The target is an HTH arsR-type domain-containing protein from the Parcubacteria group.

Target sequence, possibly a single domain: MLTKKQAEIIKNDVSKGSVQLAVMLNALSDTGRLKIFRLLTKYEDLCVTDLANVLEVSVPAASQGLRIMELSGLVKKERRGQMICYVVARDMPLVRALQRIVTGVHVTAKDSR

Starting antibody Fv, numbered sequentially along each chain: VH: QVQLVQSGAEVKKPGSSVKVSCKASGYTFSDLRVHWVRQAPGQGLEWMGWILPGFGLTQYNEKFKGRVTITADKSTSTAYMELSSLRSEDTAVYYCARQKGRLDYWGQGTTVTVSS VL: DIQMTQSPSSLSASVGDRVTITCKASQNINEYLAWYQQKPGKAPKSLISSANILQSGVPSRFSGSGSGTDFTLTISSLQPEDFATYFCQQKYDYPLTFGQGTKVEIK

Predicted structure:
């Protein structure tokens, strides 16, 4: 039987990272934001105006999507003169894992057997 | 091994146009920006613009706006820079360079001479 | 436009000397600075990115430092193959701009 202290320790351990992951997954649950995250994973130096151009959306729409992803911890804002650019938060293992999911892992010839 | 091979030297008259090619090999051409940088005799380096070939997305130095056009042909892995309304001050060596973080691989340069 | 000013414009040095080249930006560019080496008749070669990150295959005698507006390239012990012109480049804002160059000559 768990003591009150033991239950609290287990509850805290299960909750660690679950909130962060849920927030990140919710941020990627939109098709537009998912496309932005995939583009930022593959291409360097894409700024808000570049993303708006590539995705054929308004600059405000691209900016709003990027801000949602920033608040979730998926991306970081980088101010470069007049441009506002974003990079994937690659320093976080959870973010790197999500990058692999959204870009797909290529099946090797060995694995296809 | 990454390689950028440029077209040969050109001698042009004022008011004409030049189109320099840059054939890339050894990497996925569509994935990385190609920059154009020129160097007048005895001078420093001057950035002209770039293209991201996968989308045809470009950025230009406003100094050259209206005179420079940067294009890419993904089927031949070749970037192009066309400079119109040539003047004597456009005499320079023109380089293409791949961006991966910084400009890590450069073409051999193409000398363009503009003279009457 | 962000102006990049290199000092000195040229210098003479002997093999084994410690060489220091500075690059000053007209405004804050954070760490968005690269260094290139160019030998006569050749294309530039990348040495350093992000102010202090040495490129693969570049000898460890090259180092970069600085952030904001003031940046330094150092060659700790000059070698015969290091006589060249060195350029800094900012990648912070458009148009991308280069310093005017620093020529390192044999004394």
């Amino acid at each position: 039987m768990l003591t009150k202290k033991q239950a609290e320790i287990i509850k805290n351990d299960v909750s660690k990272g679950s909130v962060q992951l849920a927030v990140m997954l919710n941020a990627l649950s939109d098709t537009g934001r998912l496309k932005i995250f995939r583009l930022l994973t593959k291409y360097e130096d894409l700024c808000v105006t570049d993303l708006a151009n590539v995705l054929e959306v308004s600059v405000p729409a691209a900016s709003q999507g990027l801000r949602i992803m920033e608040l979730s911890g998926l991306v970081k804002k980088e101010r470069r003169g007049q441009m506002i650019c974003y990079v994937v938060a690659r320093d976080m293992p959870l973010v790197r894992a999500l990058q692999r999911i959204v870009t797909g892992v290529h099946v090797t010839a060995k694995d296809s057997r | 091994q990454v390689q950028l091979v440029q077209s040969g030297a050109e001698v042009k008259k004022p008011g004409s146009s030049v189109k320099v090619s840059c054939k890339a090999s050894g990497y996925t051409f569509s994935d990385l920006r190609v920059h154009w940088v020129r160097q007048a005799p005895g001078q420093g380096l001057e950035w002209m613009g770039w293209i991201l070939p996968g989308f045809g997305l470009t950025q230009y130095n406003e100094k050259f706006k209206g005179r420079v056009t940067i294009t890419a042909d993904k089927s031949t892995s070749t970037a192009y820079m066309e400079l119109s309304s040539l003047r004597s001050e456009d005499t320079a060596v023109y380089y293409c360079a791949r961006q991966k973080g910084r400009l890590d691989y450069w073409g051999q340069g193409t000398t363009v001479t503009v003279s009457s | 436009d962000i102006q990049m000013t290199q000092s000195p414009s040229s210098l003479s040095a002997s093999v084994g000397d410690r060489v220091t080249i500075t690059c000053k930006a007209s405004q804050n560019i954070n760490e968005y600075l690269a260094w290139y080496q160019q030998k006569p008749g050749k294309a530039p070669k990348s040495l350093i990115s992000s102010a202090n990150i040495l490129q693969s295959g570049v000898p460890s005698r090259f180092s970069g430092s600085g952030s904001g507006t003031d940046f330094t390239l150092t060659i700790s012990s000059l070698q015969p193959e290091d006589f060249a012109t060195y350029f800094c480049q900012q990648k912070y804002d458009y148009p991308l701009t280069f310093g005017q160059g620093t020529k390192v000559e044999i004394k």

All structures and binding effects described here are computed, and none has been measured.

Light-chain Y32R, in CDR-L1, is predicted to be beneficial. The tyrosine hydrogen-bonds to target E78 and rests against R80. The arginine keeps the R80 contact despite their like charges and forms a salt bridge with target D45, which may outweigh a hydrogen bond lost between light-chain Y92 and the target G81 backbone. This mutant becomes the running best.

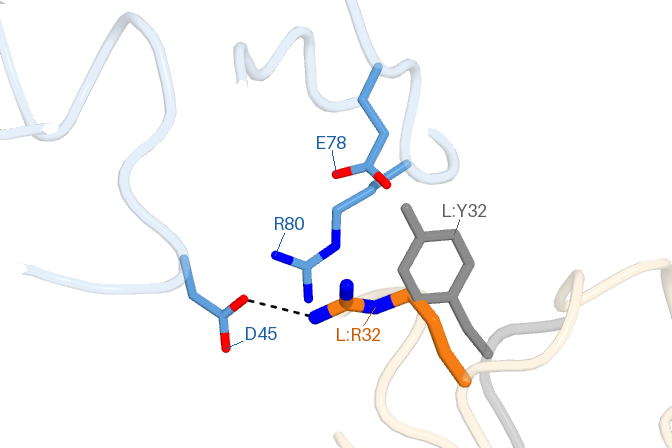
Light-chain Y32R beside target D45, E78 and R80, with the old side chain gray, the new one orange and target residues blue. Throughout, dashed lines are the polar contacts of just the one model drawn; a bond that most other predictions lack is treated as absent in the text.

With heavy-chain Q99T, in CDR-H3, predicted affinity is far lower. The glutamine hydrogen-bonds to target loop residues E44 and D45, and threonine may be too short to reach them. The mutant has no reliably placed complex in which to check this.

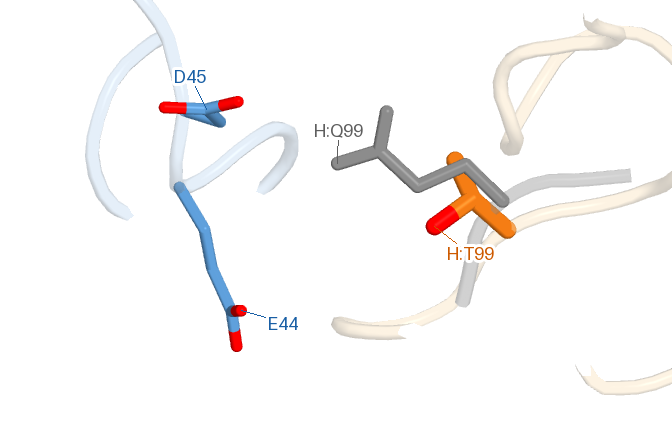
Heavy-chain Q99T with target E44 and D45.

Heavy-chain D31V, in CDR-H1, is predicted to bind much worse. Valine lies against target K42 and Y43 but cannot replace the aspartate's salt bridge to K42, which suggests that the charge matters. Heavy-chain F55 also loses target L39, and light-chain K91 loses its backbone hydrogen bond to target R80.

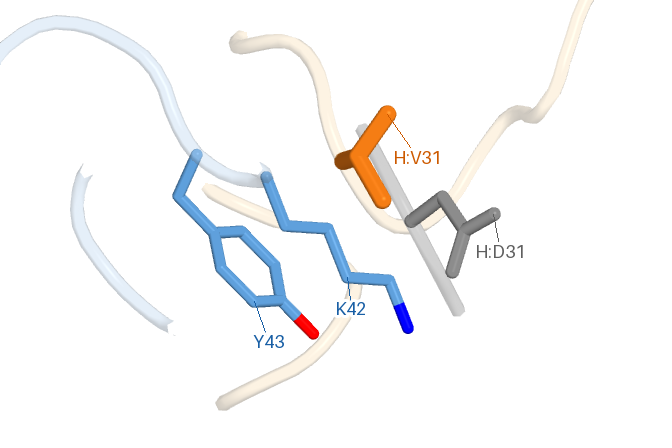
Heavy-chain D31V with target K42 and Y43.

The modelled interaction gets stronger with heavy-chain F55L, in CDR-H2. Leucine keeps the phenylalanine's contacts with target L39, Y43 and V54 and adds L46, so a smaller, branched side chain may fit this hydrophobic patch better. Although light-chain R32 loses its salt bridge to target D45, the edit is carried forward.

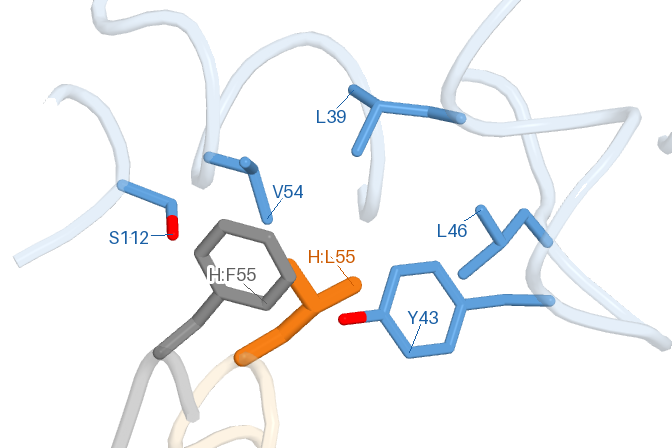
Heavy-chain F55L among target L39, Y43, L46, V54 and S112.

Light-chain Y92L and Y94I, both in CDR-L3, are together predicted to be deleterious. Y92 covers target R80 and G81, whereas leucine reaches only R80. Y94 rests on target M83, whereas isoleucine finds no stable partner. Both edits give up aromatic surface, and either could be responsible.

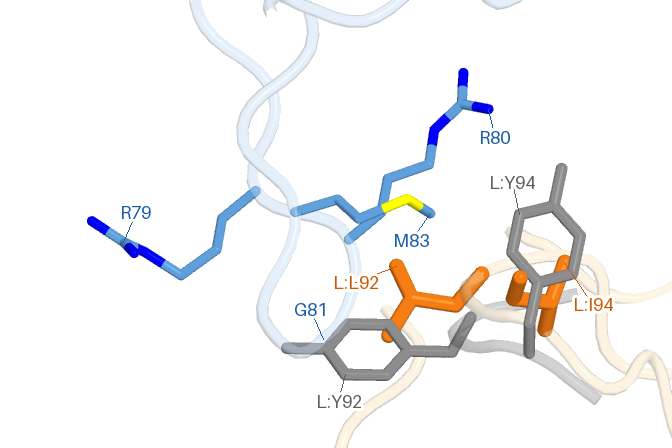
Light-chain Y92L and Y94I with target R79, R80, G81 and M83.

Heavy-chain R33K in CDR-H1, combined with light-chain L96Y in CDR-L3, gives higher predicted affinity. The arginine hydrogen-bonds to the backbone of target E44 and D45; the lysine keeps the D45 bond and adds a salt bridge to that residue. L96 has no steady partner, while the longer tyrosine hydrogen-bonds to target R80.

Elsewhere, heavy-chain L57 gains contact with target N53, light-chain D93 gains a hydrogen bond to the target Q82 backbone, and heavy-chain L55 loses target L46. Neither edit can be credited alone, and both join the running best.

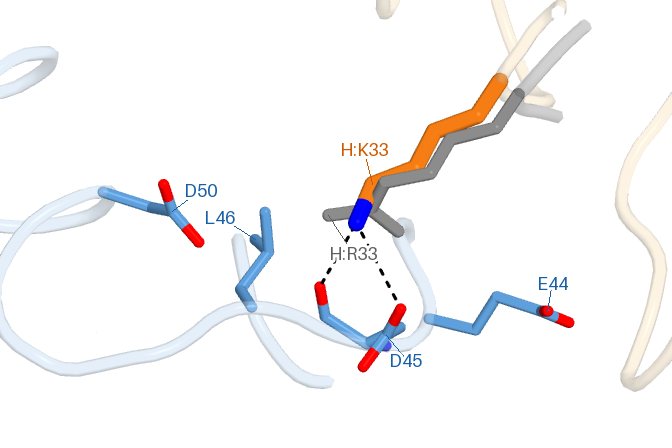
Heavy-chain R33K with target E44, D45, L46 and D50.

The mutant pairing heavy-chain L55K with light-chain Y92L is predicted to bind far worse. Its position on the target is uncertain, so new contacts cannot be read. Lysine would bring a charge to the patch of target L39, Y43 and V54, and leucine removes the ring lying against target R80 and G81. Either could hurt.

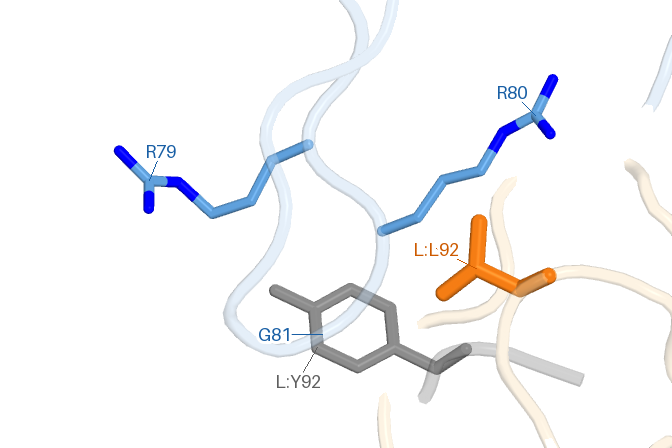
Light-chain Y92L with target R79, R80 and G81.

Heavy-chain S30N, in CDR-H1, is predicted to be neutral. Serine and asparagine both only graze target Y43, as expected at the rim of an interface. Light-chain D93 loses contact with target G81 at no evident cost. The running best keeps S30.

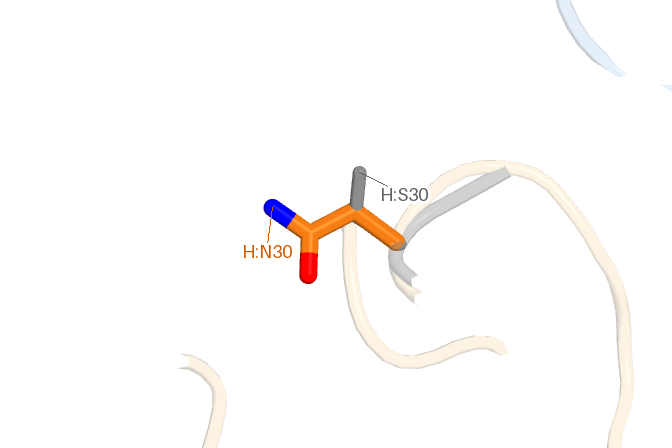
Heavy-chain S30N, with no target residue near enough to draw.

Reverting light-chain position 32 with R32Y leaves predicted affinity about the same. In the running best, the arginine now forms a salt bridge with target E78 and lies against the like-charged R80; tyrosine keeps only the R80 contact. Losing attraction and repulsion together may balance out, and arginine's earlier advantage seems to depend on the surrounding residues. R32 stays.

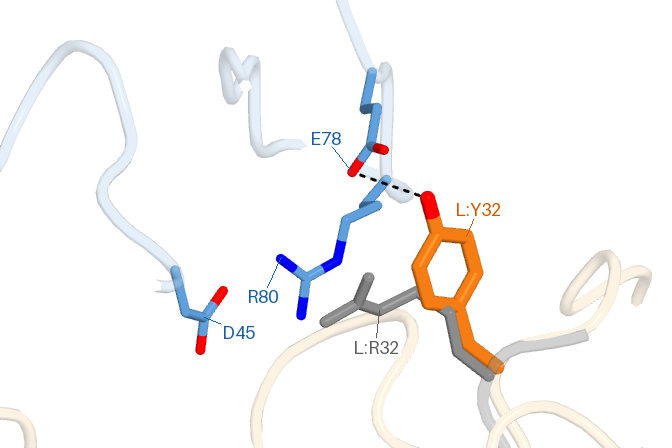
Light-chain R32Y with target D45, E78 and R80.

Light-chain Y92K makes the modelled interaction much weaker. The tyrosine lies against target R80 and G81 and hydrogen-bonds to the G81 backbone. No dependable binding geometry emerges for the mutant, but lysine would replace a broad ring with a positive charge beside target R79 and R80, a plausibly poor match.

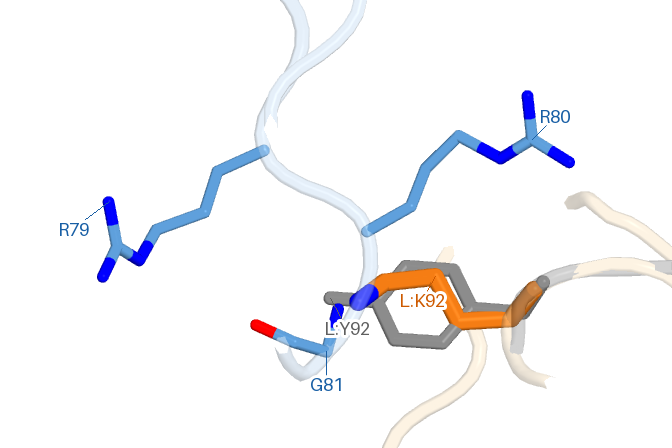
Light-chain Y92K laid onto the earlier design's pose, with target R79, R80 and G81.

Heavy-chain G54W, in CDR-H2, is predicted to be strongly deleterious. The glycine only brushes target Y43, and the tryptophan mutant cannot be placed with confidence. A bulky ring may crowd the interface, or the loop may need glycine's backbone flexibility.

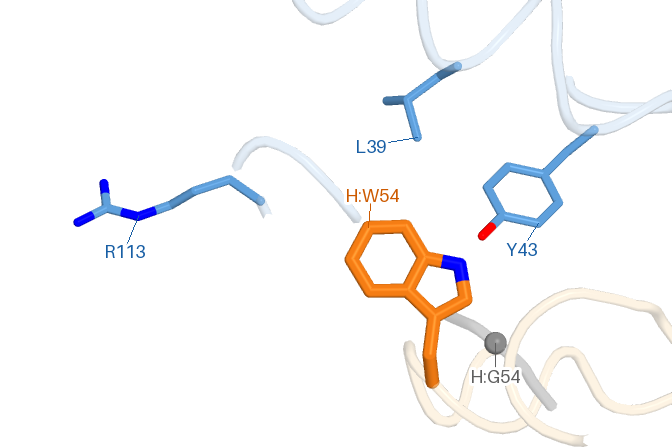
Heavy-chain G54W with target L39, Y43 and R113.

Predicted affinity is lower with heavy-chain Q99R. A positive charge might seem suited to target E44 and D45, yet arginine loses the glutamine's hydrogen bonds to both and makes no lasting contact of its own.

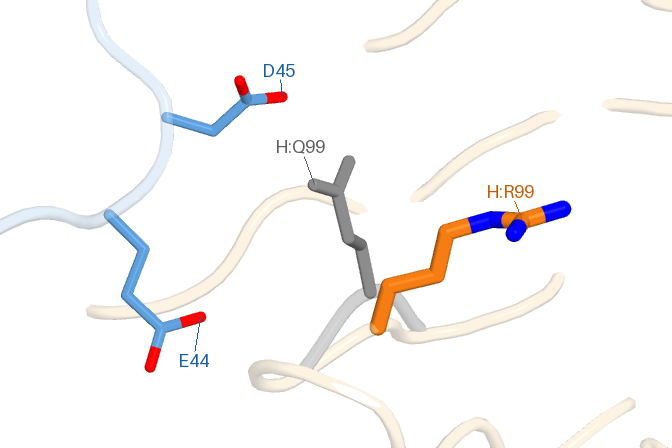
Heavy-chain Q99R with target E44 and D45.

Heavy-chain Q99K is predicted to bind worse. Lysine also fails to hold target E44 and D45, and heavy-chain G101 loses its backbone hydrogen bond to E44. Taken with threonine and arginine, this suggests that the site depends on glutamine's reach and amide geometry more than on opposite charge.

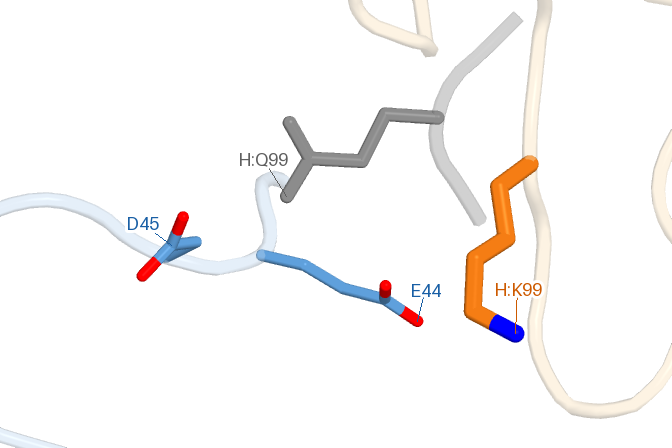
Heavy-chain Q99K with target E44 and D45.

For heavy-chain L57R, in CDR-H2, the modelled interaction gets far weaker. Leucine sits against target D50, N53 and V54 on a helix. Arginine could in principle pair with D50, but the mutant yields no trustworthy complex. The leucine's compact nonpolar shape may be what suits this surface.

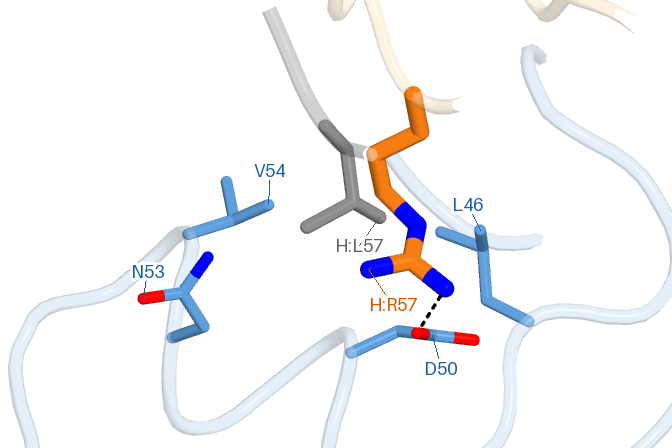
Heavy-chain L57R with target L46, D50, N53 and V54.

Heavy-chain G101D in CDR-H3 and light-chain Y92F together lower predicted affinity sharply. The glycine's backbone hydrogen bond to target E44 disappears, and aspartate, which that glutamate may repel, makes no steady contact. Phenylalanine still covers target R80 and G81, with a backbone hydrogen bond to R80 replacing the bond to G81, while light-chain D93 loses G81. G101D looks the likelier cause, though this mutant cannot separate the two.

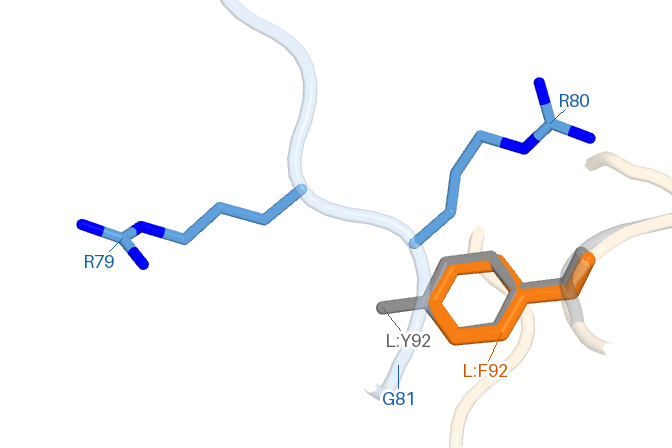
Light-chain Y92F with target R79, R80 and G81.

Heavy-chain K100L, in CDR-H3, is predicted to be highly deleterious. Both side chains make only marginal contact with target E44, so the contacts do not explain the result. The lysine may contribute longer-range attraction or support the loop's shape.

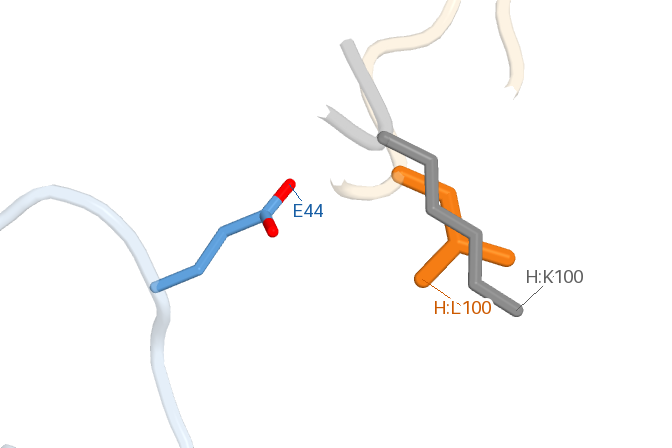
Heavy-chain K100L with target E44.

Combining heavy-chain L57S with light-chain D93Q, in CDR-L3, gives much lower predicted affinity. Serine only skims target D50 and V54, where leucine sits firmly against these and N53. Glutamine loses the aspartate's contact with target G81 and its hydrogen bond to the Q82 backbone, lying loosely along R80 to M83. Both sites loosen, and their shares of the loss are unknown.

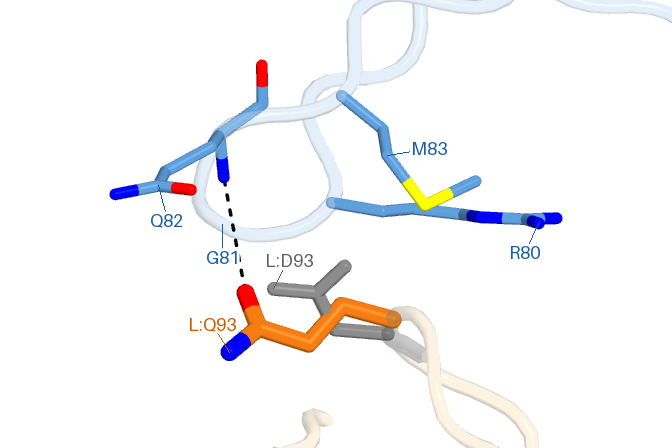
Light-chain D93Q with target R80, G81, Q82 and M83.

Heavy-chain D31Y with heavy-chain L52H, in CDR-H2, is predicted to bind far worse. The first edit removes the charge that pairs with target K42, and the second puts a polar ring where leucine meets target Y43. The mutant's binding geometry is unresolved, though the result agrees with D31V in suggesting a need for the aspartate.

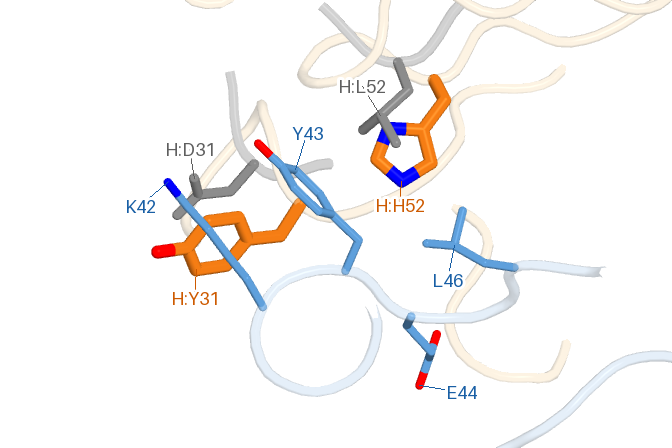
Heavy-chain D31Y and L52H with target K42, Y43, E44 and L46.

The overall best design carries heavy-chain R33K and F55L and light-chain Y32R and L96Y. It is predicted to bind far better than the starting antibody, with a confidently modelled interface.

Final sequence: VH: QVQLVQSGAEVKKPGSSVKVSCKASGYTFSDLKVHWVRQAPGQGLEWMGWILPGLGLTQYNEKFKGRVTITADKSTSTAYMELSSLRSEDTAVYYCARQKGRLDYWGQGTTVTVSS VL: DIQMTQSPSSLSASVGDRVTITCKASQNINERLAWYQQKPGKAPKSLISSANILQSGVPSRFSGSGSGTDFTLTISSLQPEDFATYFCQQKYDYPYTFGQGTKVEIK

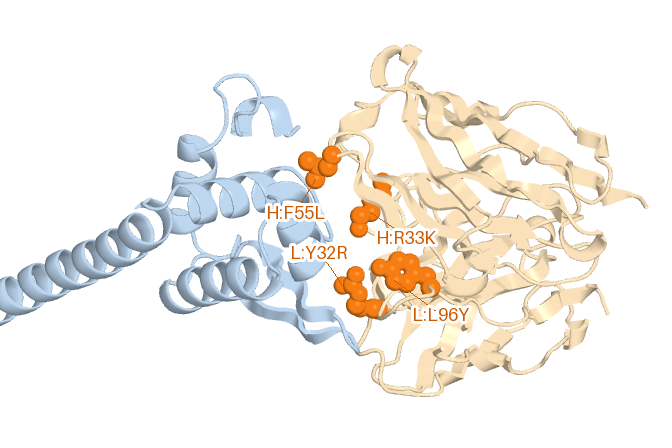
The whole final complex, with the target pale blue, the binder pale orange and side chains that differ from the start as orange spheres.

Against this target, the predictions favor a heavy chain that meets L39, Y43, V54 and the neighbouring D50 and N53 with moderately sized hydrophobic side chains, here leucines at heavy-chain 52, 55 and 57. They also favor an acid at heavy-chain 31 for target K42. The target's E44 and D45 are best served by precisely placed partners: heavy-chain K33, Q99 and the G101 backbone, with K100 kept nearby.

On the light chain, the predictions favor tyrosines at 92, 94 and 96 for target R80, G81 and M83, and aspartate at 93 for the target Q82 backbone, although some of this evidence comes from paired edits. Light-chain 32 accepts arginine or tyrosine in the final setting, and heavy-chain 30 accepts serine or asparagine.

The predictions disfavor tryptophan in place of heavy-chain G54, loss of the charge at heavy-chain 31 or 100, and a shorter side chain at heavy-chain 99. They also disfavor positive charge at light-chain 92 and at heavy-chain 57 or 99, even though the last two have acidic target residues close by.